A protein surface that mixes lysines and arginines with exposed hydrocarbon sets a binder an awkward chemical problem. The charged groups need water or polar partners, while the greasy patches beside them are best covered up. One such site lay on a glutaredoxin domain-containing protein from unclassified Candidatus Aminicenantes, and the binder here was a nanobody. Every structure was a prediction and every binding outcome was computed from those structures, with nothing measured at the bench.

Target sequence: MDYLLFAYPNCNKCETLKKRLAETETAYAEYNLTQTQGKAKIREFINVIKRDDKGAIILPTLVAHTQGIVRAVINSAEEFDGWSKSRG

Starting nanobody: QVQLQESGGGLVQAGGSLRLSCAVSGIDASKNDMYWYRQAPGKQRELVAIILPGDLTAYADSAKGRFTISRDNTKNTVYLQMDNLKPEDTAVYYCNAESKGVEYWGQGTQVTVSS

Residues are numbered sequentially along each chain, without an antibody numbering scheme. In the starting model, the nanobody's CDR1 and CDR3 met the target's helical residue K39, CDR2 lay along target loops carrying L33, I46, R51 and I57, and the framework reached target Y8 and K13. Each mutant was made from the best design up to that point, the parent sequence, and compared with it. All substitutions were in the nanobody.

## D33E

D33, in CDR1, rested against target K39. Replacing it with glutamate sharply weakened predicted binding, and the mutant could not be placed reliably on the target. The charge was unchanged, which suggests that one extra methylene was more than this spot could accommodate.

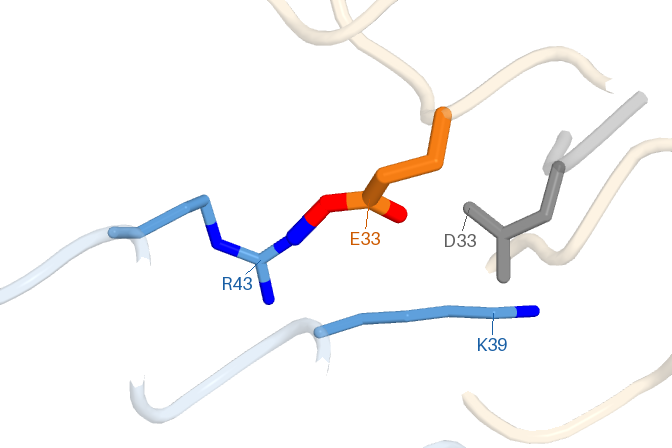
D33E near target K39 and R43, with the old side chain in gray, the new one in orange and target residues in blue. Only one of the repeated predictions is pictured each time, with dashes for its possible hydrogen bonds; the text counts only contacts that most of the models share.

## A29V

A29, also in CDR1, had no consistent contact with the target. With valine there, predicted affinity stayed about level and the parent sequence was retained. The larger side chain found no steady partner either.

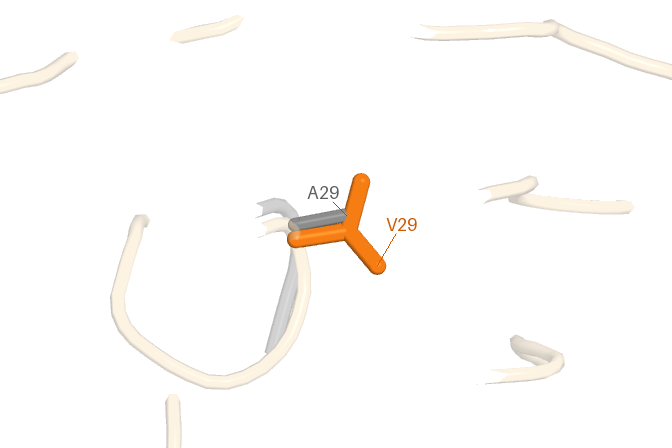
A29V, with the old binder laid onto the new pose and no target residue close enough to draw.

## E98Y

E98 in CDR3 hydrogen-bonded to target T36 and formed a salt bridge with target K39. The tyrosine mutant was predicted to bind about as well as the parent sequence and was not adopted. Its ring lay against the same residues, and nanobody P53 gained contact with target R43. The added packing may have offset the lost polar bonds.

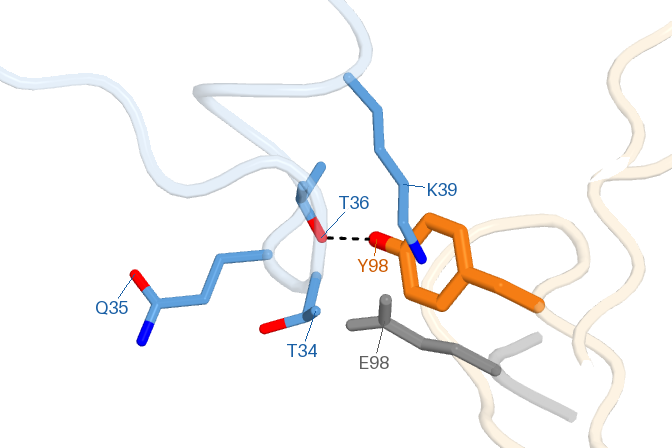
E98Y beside target T34, Q35, T36 and K39.

## L56Q

L56 in CDR2 nestled among target I46, R51 and I57. Predicted affinity fell when it became glutamine, and no dependable binding pose emerged. A polar amide is probably a poor match for isoleucines and the hydrocarbon stem of an arginine.

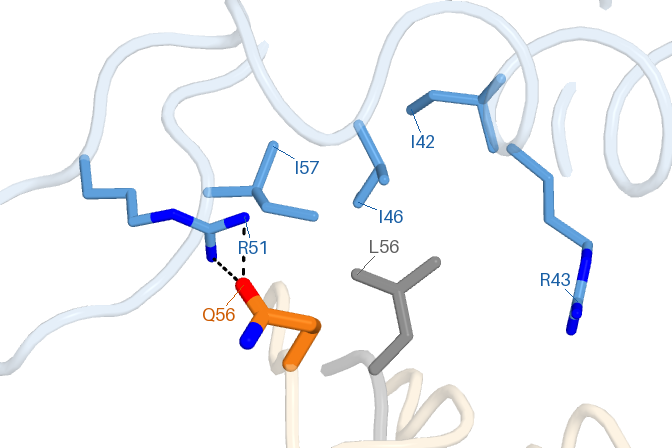
L56Q among target I42, R43, I46, R51 and I57.

## D33Y

This substitution exchanged the short acid against target K39 for an aromatic ring. It was predicted to destabilize the complex severely, leaving the nanobody's position uncertain. Tyrosine and glutamate are both larger than aspartate, so limited room could explain both results.

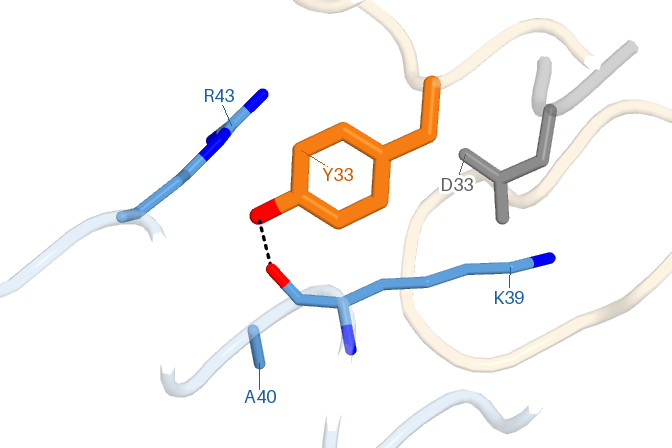
D33Y near target K39, A40 and R43.

## I50T

I50 in CDR2 leaned on target L33. Threonine made little difference to predicted binding, and the parent sequence stayed in place.

The pose did shift, however. T50 lay against target Y8 and hydrogen-bonded to it through both backbone and side chain. Nanobody A58 also engaged Y8 and nanobody L47 reached target P9, while nanobody A60 and D61 lost their hold on Y8. The new contacts apparently just replaced the old ones.

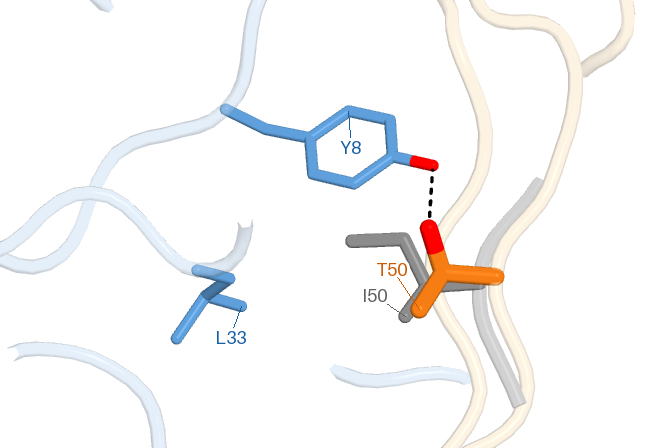
I50T with target Y8 and L33.

## L56G

Glycine removed the leucine side chain that sat among target I46, R51 and I57. The mutant was predicted to bind far more weakly and had no well-defined pose. The loss exceeded that with glutamine, plausibly because glycine left the hydrophobic patch uncovered and also made the loop more flexible.

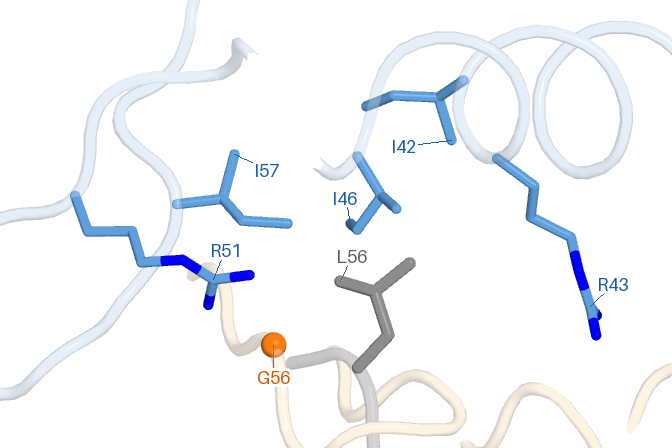
L56G facing target I42, R43, I46, R51 and I57.

## L52I/L56N

This mutant changed both L52, which only grazed target R43, and L56, with its contacts to target I46, R51 and I57. Predicted binding was weaker, and the complex could not be modelled with confidence. Losing the leucine at 56 is the likelier cause, given the glutamine and glycine results, but a contribution from L52I cannot be excluded.

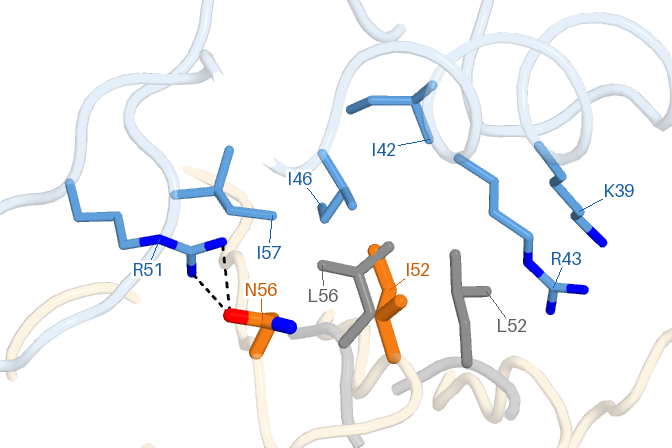
L52I/L56N near target K39, I42, R43, I46, R51 and I57.

## Y35N

Y35 in CDR1 hydrogen-bonded to target K39. Asparagine in its place lowered predicted affinity. N35 still made that bond, and nanobody D61 even picked up contacts with target C11 and the backbone of target N12. The contacts do not explain the decline, although the ring may have filled space that a small amide could not.

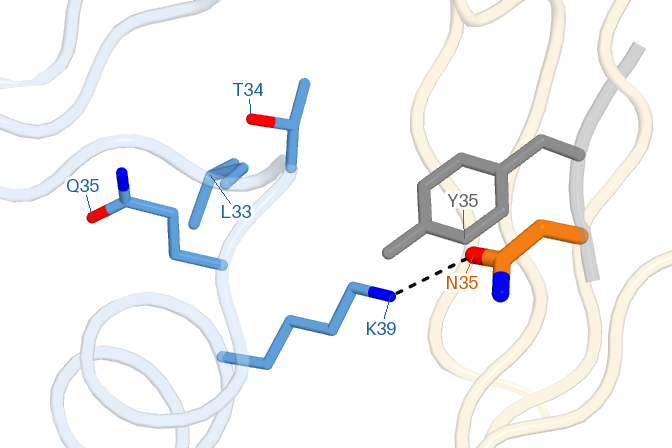
Y35N beside target L33, T34, Q35 and K39.

## A58V

A58 in CDR2 made only glancing contact with target I57 and L59. Predicted binding was essentially unchanged with valine, so the alanine was kept. V58 settled against target I57, suggesting that there was room for a little more hydrocarbon but little to gain from it.

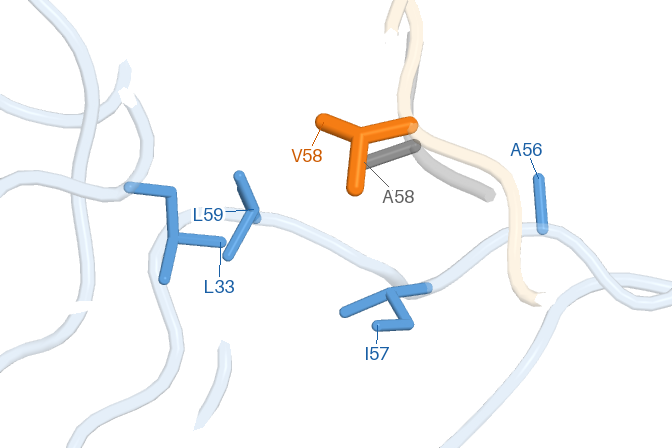
A58V near target L33, A56, I57 and L59.

## A58S

The same alanine, at the edge of target I57 and L59, next became serine. Predicted affinity dropped steeply, and the model gave no trustworthy pose. Since the larger valine was tolerated, polarity is a likelier culprit than size: a hydroxyl in these greasy surroundings may lose its water without finding a new partner.

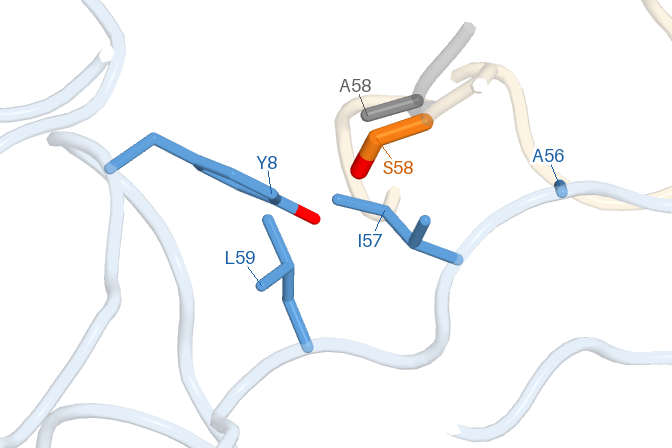
A58S near target Y8, A56, I57 and L59.

## Y59W

Y59 in CDR2 lay against target A56. The tryptophan mutant was predicted to bind worse, and its placement on the target was uncertain. The larger ring system may have fitted poorly against this loop, though without a reliable pose that remains a guess.

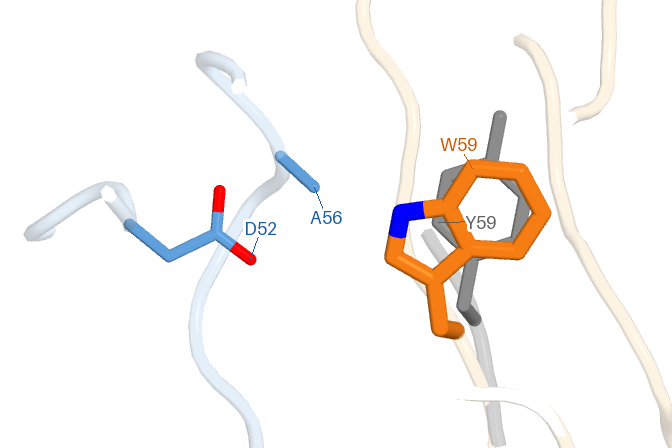
Y59W with target D52 and A56.

## P53K

P53 in CDR2 just brushed target R43. With lysine there, the nanobody was predicted to bind more tightly, and this mutant became the parent sequence.

The backbone of K53 hydrogen-bonded to R43. Placing a lysine near an arginine looks unpromising on charge alone, so the benefit may have come from removing proline and letting the main chain adopt a better geometry.

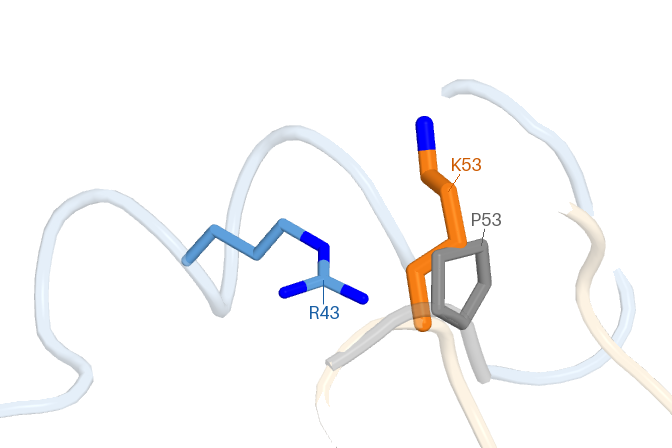
P53K beside target R43.

## Y35H

In the new parent sequence, Y35 touched target T34 and hydrogen-bonded to target K39. Predicted affinity rose with histidine, and the substitution was carried forward alongside P53K.

H35 kept the hydrogen bond and also lay against K39. Elsewhere, nanobody L56 regained contact with target R51, and nanobody E98 pressed against target T36. Tyrosine, asparagine and histidine could all bond to the lysine, so the difference probably lay in shape, with a compact ring fitting best.

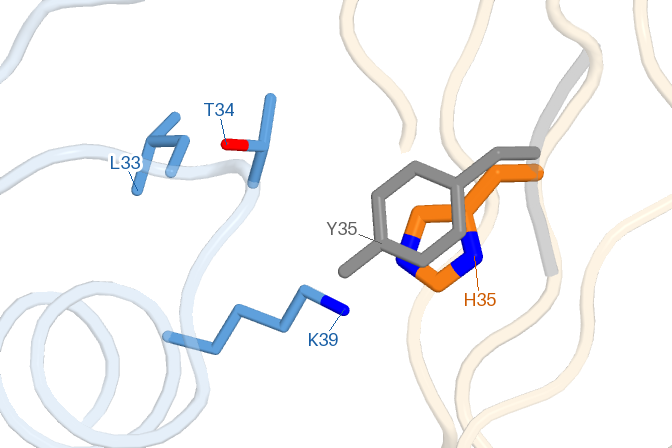
Y35H with target L33, T34 and K39.

## A29V in the P53K/Y35H background

A29 still had no regular partner on the target when valine was tried again. Once more, predicted binding hardly moved, and the alanine remained. V29 made no lasting contact, as expected for a position outside the interface.

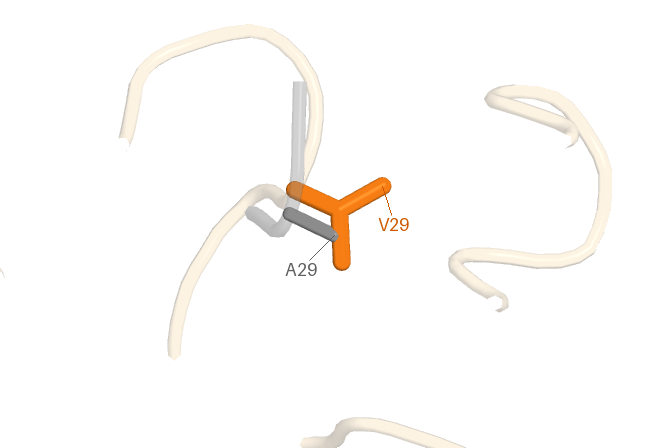
A29V, with no target residue near enough to be shown.

## L52F/E103H

L52 in CDR2 now rested on target K39, while E103 in CDR3 lightly touched target T34. Changing them together to phenylalanine and histidine was predicted to stabilize the complex, and both substitutions joined the parent sequence.

F52 spanned target K39 and I57, and H103 hydrogen-bonded to the backbone of target T34. Nanobody E98 added a bond to the backbone of target T36, while nanobody L56 lost touch with target I46. Broader hydrophobic coverage, the new hydrogen bonds or both could account for the gain, since neither substitution was tested alone.

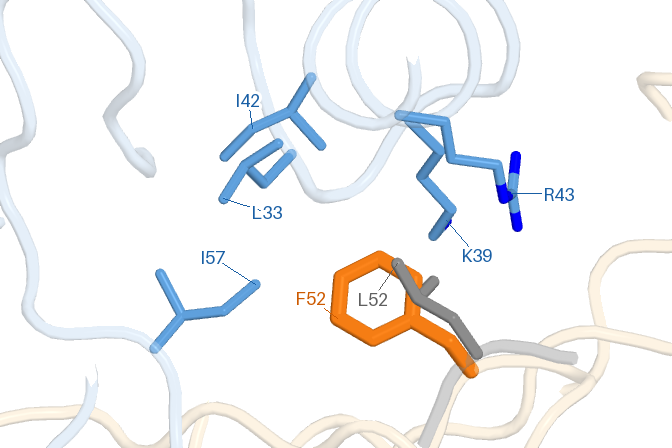
L52F among target L33, K39, I42, R43 and I57.

## D33R

By this stage, D33 lay against target K39 and formed a salt bridge with target R43. Arginine made predicted binding much weaker, with no convincing pose. It would have removed the salt bridge and pushed a long, positive side chain toward like charges, probably compounding the crowding suspected with glutamate and tyrosine.

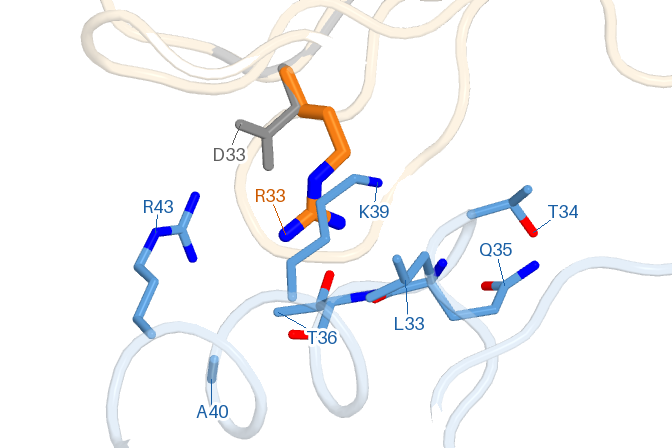
D33R laid onto the earlier design's pose, near target residues including T36, K39, A40 and R43.

## K53R/T57I

In the parent sequence, K53 lay against target R43 despite their like charges, and T57 in CDR2 shared a backbone-to-backbone hydrogen bond with target I57. The double mutant was predicted to bind about equally well and was not taken forward.

R53 sat much as the lysine had. The nanobody's new isoleucine kept the backbone bond, which needs no particular side chain, and touched target A56. Nanobody D33 gained a salt bridge with target K39, but nanobody H103 lost its bond to target T34, so gains and losses may have cancelled.

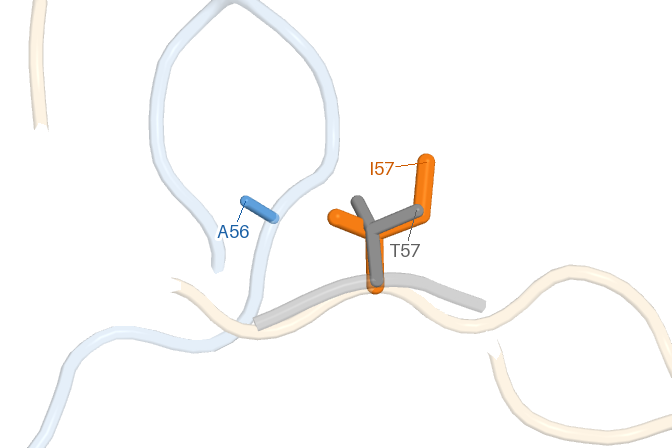
T57I next to target A56.

## What this target wants from a binder

The best design overall was Y35H/L52F/P53K/E103H. It had a confidently modelled interface and was predicted to bind far more tightly than the starting nanobody.

Final nanobody: QVQLQESGGGLVQAGGSLRLSCAVSGIDASKNDMHWYRQAPGKQRELVAIIFKGDLTAYADSAKGRFTISRDNTKNTVYLQMDNLKPEDTAVYYCNAESKGVHYWGQGTQVTVSS

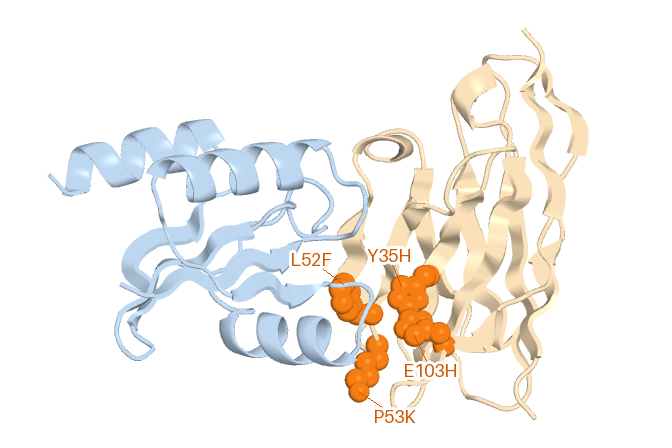
The whole final complex, with the target in pale blue, the nanobody in pale orange and side chains that differ from the start as orange spheres.

Around target K39 and R43, the predictions favored close-fitting partners: a short acid at nanobody position 33, a compact hydrogen-bonding ring at 35, and lysine over proline at 53. Nanobody E98 tied target K39 and T36 together, although tyrosine did about as well. Phenylalanine at 52 and histidine at 103 were favored as a pair, covering target K39 and I57 and bonding to the backbone of target T34.

Along the loop carrying target I57, the predictions favored leucine at nanobody position 56, a small nonpolar residue at 58 and tyrosine at 59, with the main chain at 57 supplying a hydrogen bond. Framework residues L47, A60 and D61 held target Y8, and D61 also paired with target K13, but these positions were never varied.

The predictions argued against larger side chains at nanobody position 33, even another acid, and against a polar amide or glycine at 56, serine at 58, asparagine at 35 and tryptophan at 59. Overall, they favored keeping the target's hydrophobic patch covered with nonpolar groups and meeting its basic residues with side chains of suitable size as well as suitable chemistry.